Mutating an antibody Fv against a small zinc finger protein

The target is a bacterial small CPxCG-related zinc finger protein: MNRIDRAFDTRPDLEREWLQDNTWCDACGEADLGMTSPYEYEQDGRIYVEGQCRRCGRQVRSEVKVENAG

The starting Fv, numbered sequentially along each chain, is: VH: EVQLVESGGGLVQPGGSLRLSCAASGFTSSKYFAHWVRQAPGKGLEWVASIGSKGGYKSYADSVKGRFTISADTSKNTAYLQMNSLRAEDTAVYYCARFEWATIGNTIRIYDVYYWGQGTLVTVSS VL: DIQMTQSPSSLSASVGDRVTITCRASQSILYYLAWYQQKPGKAPKLLIYSASTLQSGVPSRFSGSRSGTDFTLTISSLQPEDFATYYCQQSYGLFPWTFGQGTKVEIK

Predicted starting complex, target first:
Amino acid sequence: MNRIDRAFDTRPDLEREWLQDNTWCDACGEADLGMTSPYEYEQDGRIYVEGQCRRCGRQVRSEVKVENAG
Amino acid sequence: EVQLVESGGGLVQPGGSLRLSCAASGFTSSKYFAHWVRQAPGKGLEWVASIGSKGGYKSYADSVKGRFTISADTSKNTAYLQMNSLRAEDTAVYYCARFEWATIGNTIRIYDVYYWGQGTLVTVSS
Amino acid sequence: DIQMTQSPSSLSASVGDRVTITCRASQSILYYLAWYQQKPGKAPKLLIYSASTLQSGVPSRFSGSRSGTDFTLTISSLQPEDFATYYCQQSYGLFPWTFGQGTKVEIK
Repeated sequence: MNRIDRAFDTRPDLEREWLQDNTWCDACGEADLGMTSPYEYEQDGRIYVEGQCRRCGRQVRSEVKVENAG
Repeated sequence: EVQLVESGGGLVQPGGSLRLSCAASGFTSSKYFAHWVRQAPGKGLEWVASIGSKGGYKSYADSVKGRFTISADTSKNTAYLQMNSLRAEDTAVYYCARFEWATIGNTIRIYDVYYWGQGTLVTVSS
Repeated sequence: DIQMTQSPSSLSASVGDRVTITCRASQSILYYLAWYQQKPGKAPKLLIYSASTLQSGVPSRFSGSRSGTDFTLTISSLQPEDFATYYCQQSYGLFPWTFGQGTKVEIK
């Protein structure tokens, strides 16, 4: 799979914090535990932020998708 | 029907203070960012401040840092902009704007449809 | 911060003309670009989001496109109600938003 790394660290500090805090961990079954070591990439027209769950250390990945709310 | 209504604008002398309110109604999401955007007479749109609903992710334009404070009261579904040490260049129509997000499984959905109020005029003049 | 450079600052056009307005981002913002229309005394009205997606209720004569960091709003056949000021706005950086300087479209 071809992915394009993105410069997560160029995002403003508060935006990076928000992206790291708003997570879902499948292993813990819990939202908003946060992630460590975040990295951002684009793949197949989708944006992902990926890292390790702050509680269990398992891989977590958030898709950041822009949509029309209605 | 979703609606944002700004209030609290008026005439104030330089160095004075005002508090703007942005009352929201008809929204069903608890996950949003509220923004204040201003427009001086005959000028373009300038972002002023933002606050996230989740934890007070607050951010300010450099032109207002130290003078303006953004806040929210979730029980009243209202965002506020406290403006202190006002200057003539703060004269503008102040709009409240909102966009929302949701977490669906491991997806953060950011909705690009912004809701805007009709604005409230702040005039800073001696 | 992401700078949005909008051009031209103003233009004059006749009903029926094709009008093109551009914005350039100082860095990649992918498709996180919106176009707004504003008439005097009114709040901005969203026309296009995600660079090219038309907001519900917006006439099909409006379209948006992207080439890298260059974004274009096109009005294919200008109508009397389209005389307004247009702004681009990036939403890649949630804090802060930045707007283009605006393009005033005037009757010729």

Nothing here rests on experiment, as every structure and outcome is a prediction.

Step 1 combines heavy K54Y, heavy Y57K and light L94V. Heavy K54 has no lasting contact, while heavy Y57 lies against target E17 and W18 and hydrogen-bonds to D21. Light L94 touches target E15 and W18, and its backbone bonds to E15. The variant ranks worse, so the starting design remains the template. No reliable pose emerges, but trading a ring for lysine and shortening a leucine may uncover target W18.

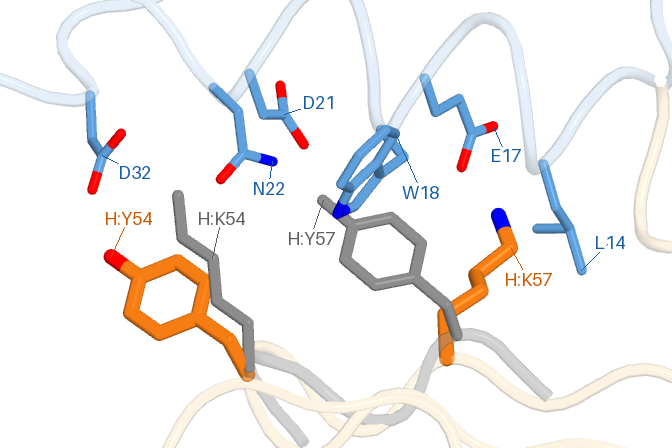
Heavy Y57K and K54Y are overlaid on the template's pose near target E17, W18 and D21, with old side chains gray, new ones orange and target residues blue. The close-ups each come from a single predicted structure, whose polar contacts are dashed; the discussion ignores those that don't recur across predictions.

Step 2 pairs heavy K54Y with heavy I110V. In CDR-H3, I110 rests its side chain on target W18 and forms backbone hydrogen bonds with target K65 and E67. By the model, this variant is less likely to bind, and it is dropped. Its placement is uncertain. Valine, one carbon smaller, may leave a gap beside target W18, although heavy K54Y could also be responsible.

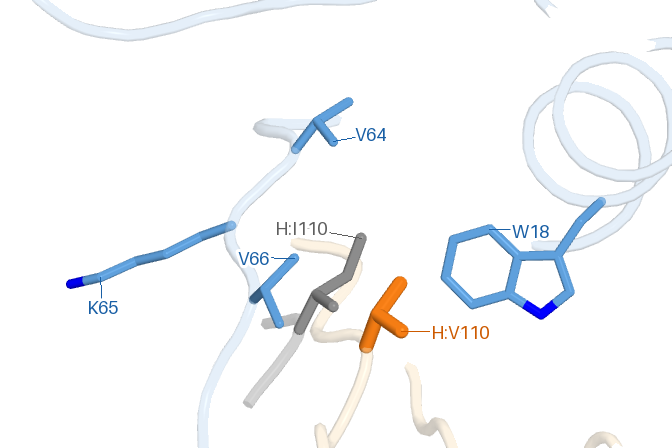
Heavy I110V is shown with target W18, V64, K65 and V66.

Step 3 makes heavy Y111R and light Y49F. Heavy Y111 lies along target E67 and A69, and light Y49, a framework residue, touches and hydrogen-bonds to target N68. The ranking is essentially unchanged, and the template stays. Arginine still contacts target E67, and phenylalanine still meets N68 without the bond. The light Y49 hydroxyl therefore seems dispensable, unless the two mutations offset each other.

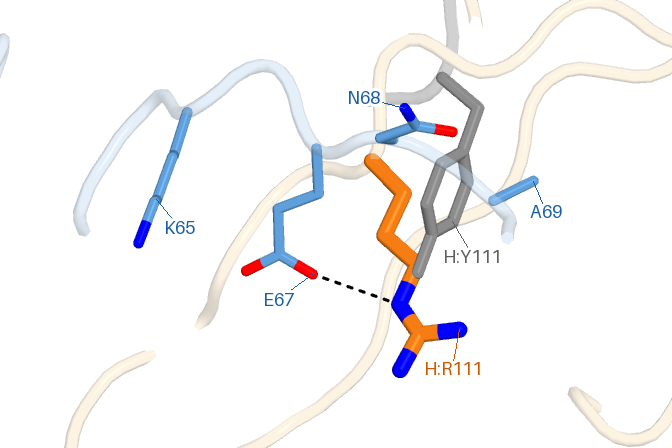
Heavy Y111R is shown beside target E67, N68 and A69.

Step 4 introduces heavy F33H, N106R and I110K. Heavy F33 and I110 both touch target W18, and heavy N106 pairs its backbone with that of target E63. The result is inferior by the score and is set aside. Without a dependable structure, one plausible cause is the lysine, whose charge would be costly to bury among target W18, V64 and V66. Histidine also makes the surroundings of W18 more polar.

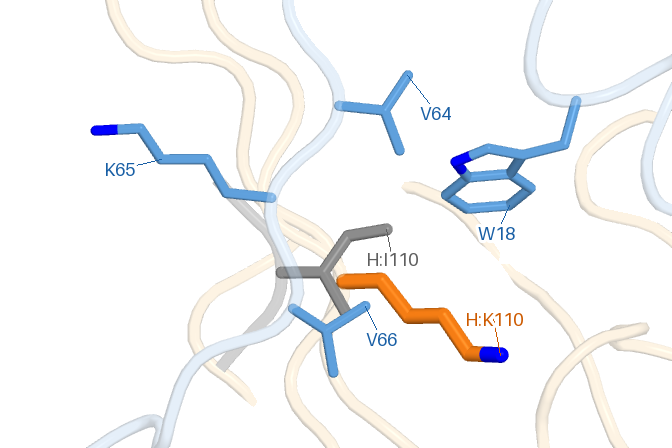
Heavy I110K appears among target W18, V64, K65 and V66.

Step 5 tries heavy F33D and light F95L. The heavy phenylalanine contacts target W18, and the light one contacts target L14 and E15 on the same helix. The pair ranks worse and is not kept. The model cannot settle on a complex, but aspartate is probably a poor partner for a tryptophan ring, and leucine may cover less of the helix than phenylalanine.

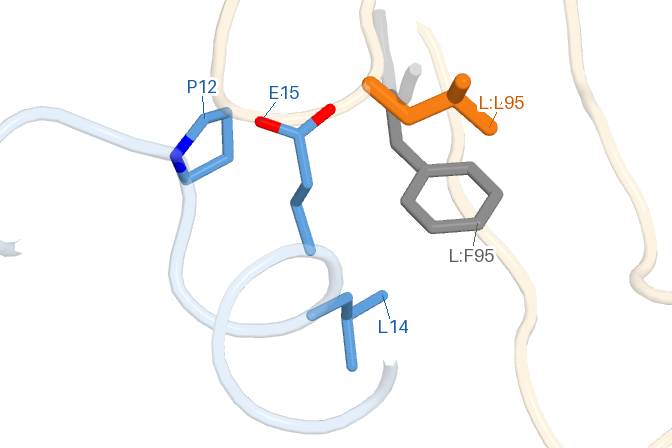
Light F95L is overlaid on the template's pose near target P12, L14 and E15.

Step 6 joins heavy I110W, at the position beside target W18, to heavy Y115A, which removes a ring that only grazes target A69. Binding becomes less likely, by the model, and the template stands. There are no trustworthy new contacts to inspect. Tryptophan may be too bulky to fit while the backbones stay paired, or the loss of heavy Y115 may unsettle the base of the loop.

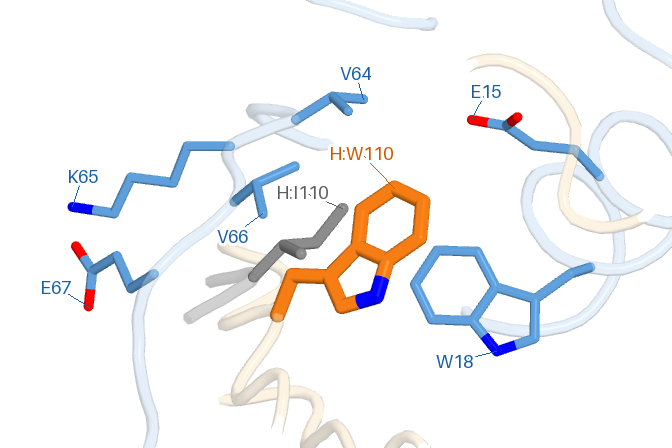
Heavy I110W is shown with target E15, W18 and V64 through E67.

Step 7 tests heavy K54Y with heavy I108H. Heavy I108 nestles against target W18, N22 and S62, and its backbone pairs with target E63 and K65. The variant ranks worse and is discarded. Its pose is unresolved, though a polar ring may suit this site less than a branched hydrocarbon does. Heavy K54Y, never tried alone, may share the blame.

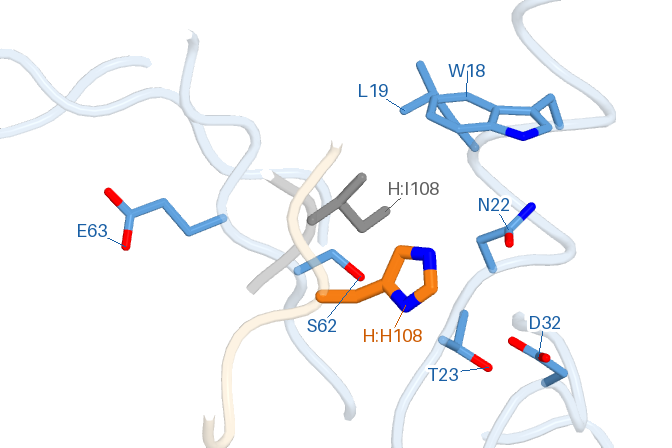
Heavy I108H is overlaid on the template's pose near target W18, N22, S62 and E63.

Step 8 makes heavy Y57F, removing the hydroxyl that bonds to target D21, and heavy I108W, enlarging the residue between target W18 and S62. By the score, the variant is inferior, so neither mutation is carried forward. Again the geometry is uncertain. Taken with the histidine result, this suggests that heavy 108 accommodates rings poorly, but the missing hydroxyl could matter too.

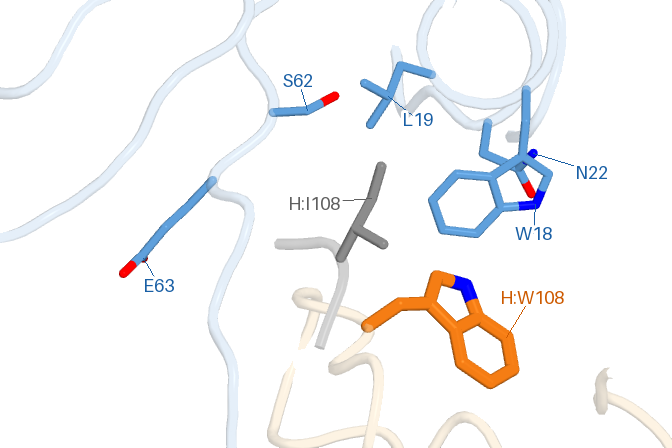
Heavy I108W is overlaid on the template's pose near target W18, L19, N22 and S62.

Step 9 brings in heavy G105E and V113M. The glycine brushes target W24, and the valine contacts target N68 and A69. The variant is about as likely to bind as the template, by the model, and does not replace it. Glutamate likewise only brushes W24, while methionine finds no stable partner, and a few contacts shift elsewhere. Both side chains appear to be peripheral.

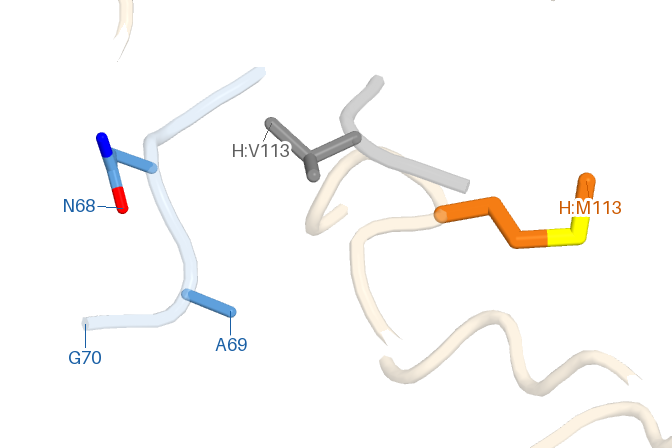
Heavy V113M is shown near target N68, A69 and G70.

Step 10 combines heavy T107V and light G93H. The threonine makes only faint contact with target E63 and K65, as does the glycine with target E15. This design ranks better and becomes the template. Valine now rests on target E63 and histidine on target R11. Heavy N106 gains a hydrogen bond to the backbone of target R61, and light F95 reaches target P12, although heavy D112 loses its contact with target V66 and its backbone bond to E67. Valine's preference for extended strands may steady CDR-H3, and histidine may fill space that glycine leaves empty. Either could account for the gain.

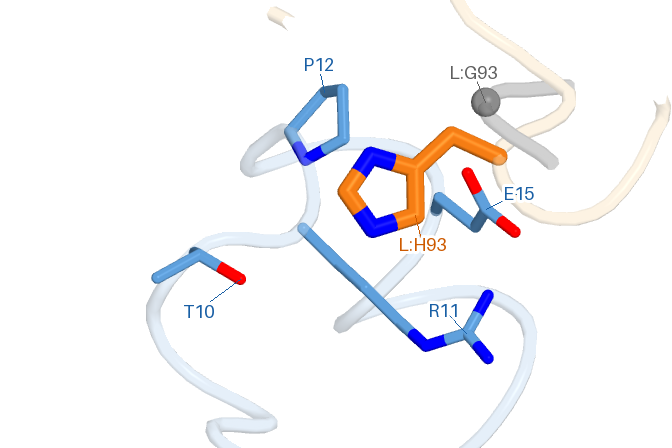
Light G93H is shown with target T10, R11, P12 and E15.

Step 11 introduces heavy R109L, I110L and D112P. In the template, the arginine forms a salt bridge with target E67, the isoleucine touches target W18 and V66, and the aspartate skims target E67 through A69. The triple mutant is superior by the score and is adopted. Heavy L109 gives up the salt bridge but lies along target K65 and E67. Heavy L110 keeps its backbone bonds and adds target V64, while heavy P112 meets target A69. Leucine may offer a fit at heavy 110 that smaller valine, charged lysine and bulky tryptophan lack, and proline may stiffen the loop, but no variant separates these effects.

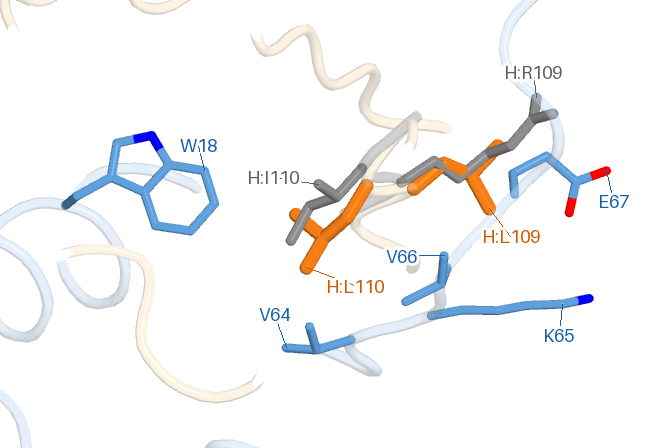
Heavy I110L and R109L are shown against target W18 and V64 through E67.

Step 12 tries heavy L109P and light F95N. The leucine contacts target K65 and E67, and the phenylalanine covers target P12, L14 and E15. The variant ranks far worse, leaving the template as it is. No credible pose is available. Proline probably distorts the strand between heavy I108 and L110, both of which pair with the target's backbone, while asparagine would strip nonpolar cover from the helix.

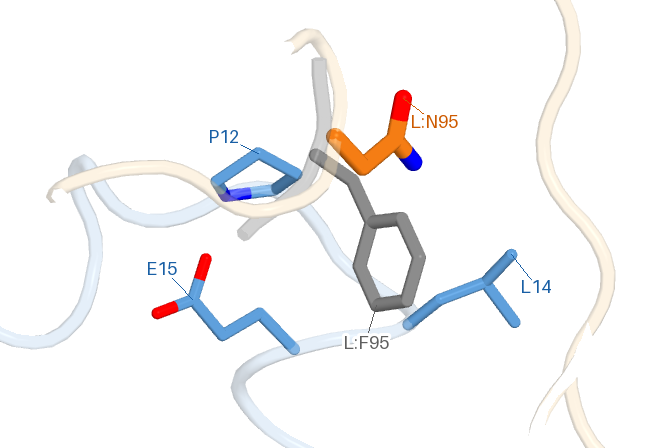
Light F95N is overlaid on the template's pose beside target P12, L14 and E15.

Step 13 makes heavy W101Y and T103I. The tryptophan touches target W18 and N22 and hydrogen-bonds to N22, which the threonine scarcely reaches. The model finds this variant more likely to bind, and it becomes the template. Tyrosine retains target W18 and isoleucine takes over the contact with N22, though the hydrogen bond goes and heavy P112 leaves target A69. A smaller ring and a larger nonpolar neighbor may share this surface more comfortably.

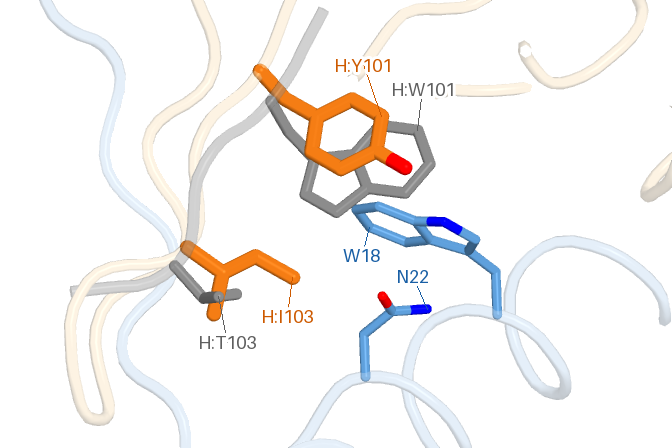
Heavy W101Y and T103I are shown with target W18 and N22.

Step 14 pairs heavy L109M with light Y32F. The leucine lies along target K65 and E67. The tyrosine sits on target I47 and V66 and hydrogen-bonds to the backbone of V64. The pair ranks better, and both mutations enter the template. Methionine keeps the same partners, phenylalanine exchanges the hydrogen bond for packing against V64, and heavy Y101 gains a hydrogen bond to target W18. The target's patch of isoleucine and valines may prefer a wholly nonpolar ring, though methionine's flexibility could also help.

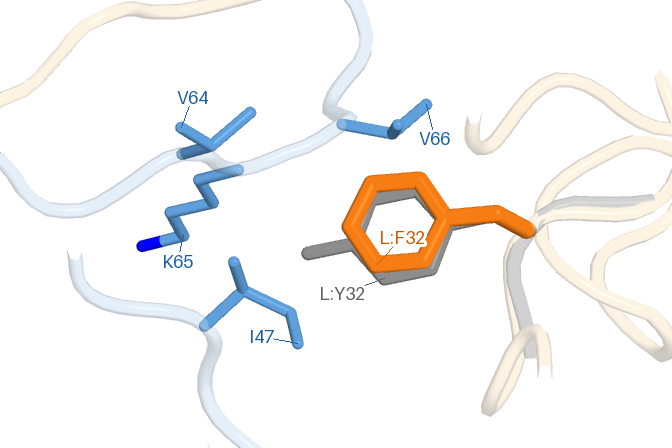
Light Y32F is shown against target I47, V64, K65 and V66.

Step 15 tests heavy G56K and Y111T. The glycine has no regular partner, whereas the tyrosine spans target E67, N68 and A69. The variant is inferior by the score and is not kept. Lysine forms salt bridges with target E17 and D21, but threonine hardly reaches E67 and A69. The lost packing plausibly outweighs the new charge pairs, which often contribute little when exposed to water.

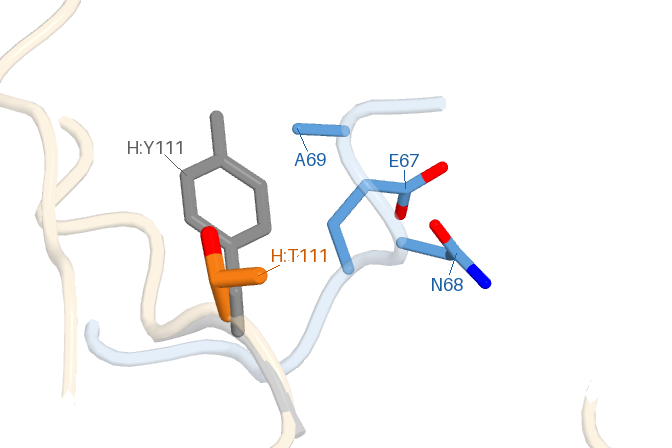
Heavy Y111T is shown beside target E67, N68 and A69.

Step 16 combines heavy G52T, heavy Y111T and light L30V. The glycine makes no persistent contact, the tyrosine covers target E67 through A69, and the leucine touches target E42 and I47. This variant ranks worse, and the template holds. Heavy T52 just grazes target W18, light V30 keeps both partners, and heavy Y101 loses its bond to W18. Heavy T111 again makes only marginal contact. Since arginine appears tolerated there in step 3, length may be what that position needs, although the threonine is never tested alone.

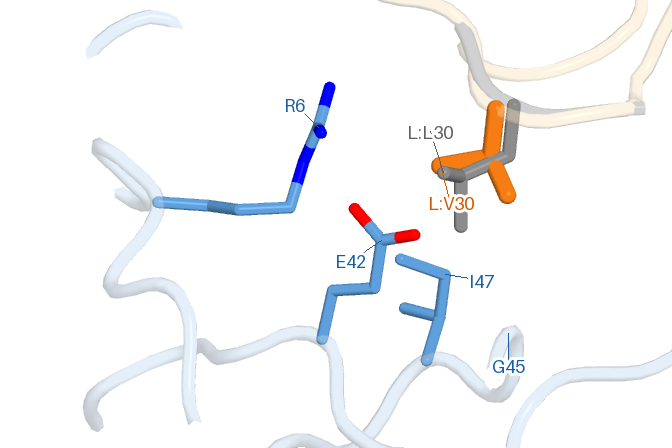
Light L30V is shown with target R6, E42, G45 and I47.

The best design is the template from step 14, which ranks far better than the start. It carries heavy W101Y, T103I, T107V, R109M, I110L and D112P, with light Y32F and G93H.

Its sequence is: VH: EVQLVESGGGLVQPGGSLRLSCAASGFTSSKYFAHWVRQAPGKGLEWVASIGSKGGYKSYADSVKGRFTISADTSKNTAYLQMNSLRAEDTAVYYCARFEYAIIGNVIMLYPVYYWGQGTLVTVSS VL: DIQMTQSPSSLSASVGDRVTITCRASQSILYFLAWYQQKPGKAPKLLIYSASTLQSGVPSRFSGSRSGTDFTLTISSLQPEDFATYYCQQSYHLFPWTFGQGTKVEIK

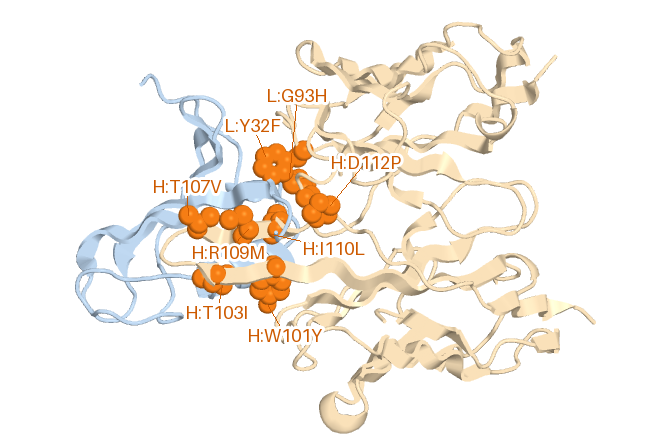
The final complex shows the target in pale blue and the binder in pale orange, with side chains that differ from the start as orange spheres.

The predictions favor a binder that pairs the backbone of heavy 106, 108 and 110 with the target strand at E63, K65 and E67. That stretch does best with medium-sized nonpolar side chains: isoleucine at heavy 108, leucine at 110, and methionine or leucine at 109, where a salt bridge is not required. Around target W18, they favor aromatic residues at heavy 33, 57 and 101 and leucine at light 94, with isoleucine at heavy 103 against target N22.

On the light chain, the favored design sets F32 on target I47, V64 and V66, Y92 and H93 against target R11, and F95 against target E15. A long side chain at heavy 111 keeps hold of target E67. Because the mutations come in groups, the warnings are inferences, but the predictions argue against rings at heavy 108, proline at 109, small, charged or oversized residues at 110, a short residue at 111, and replacing the phenylalanines at heavy 33 and light 95.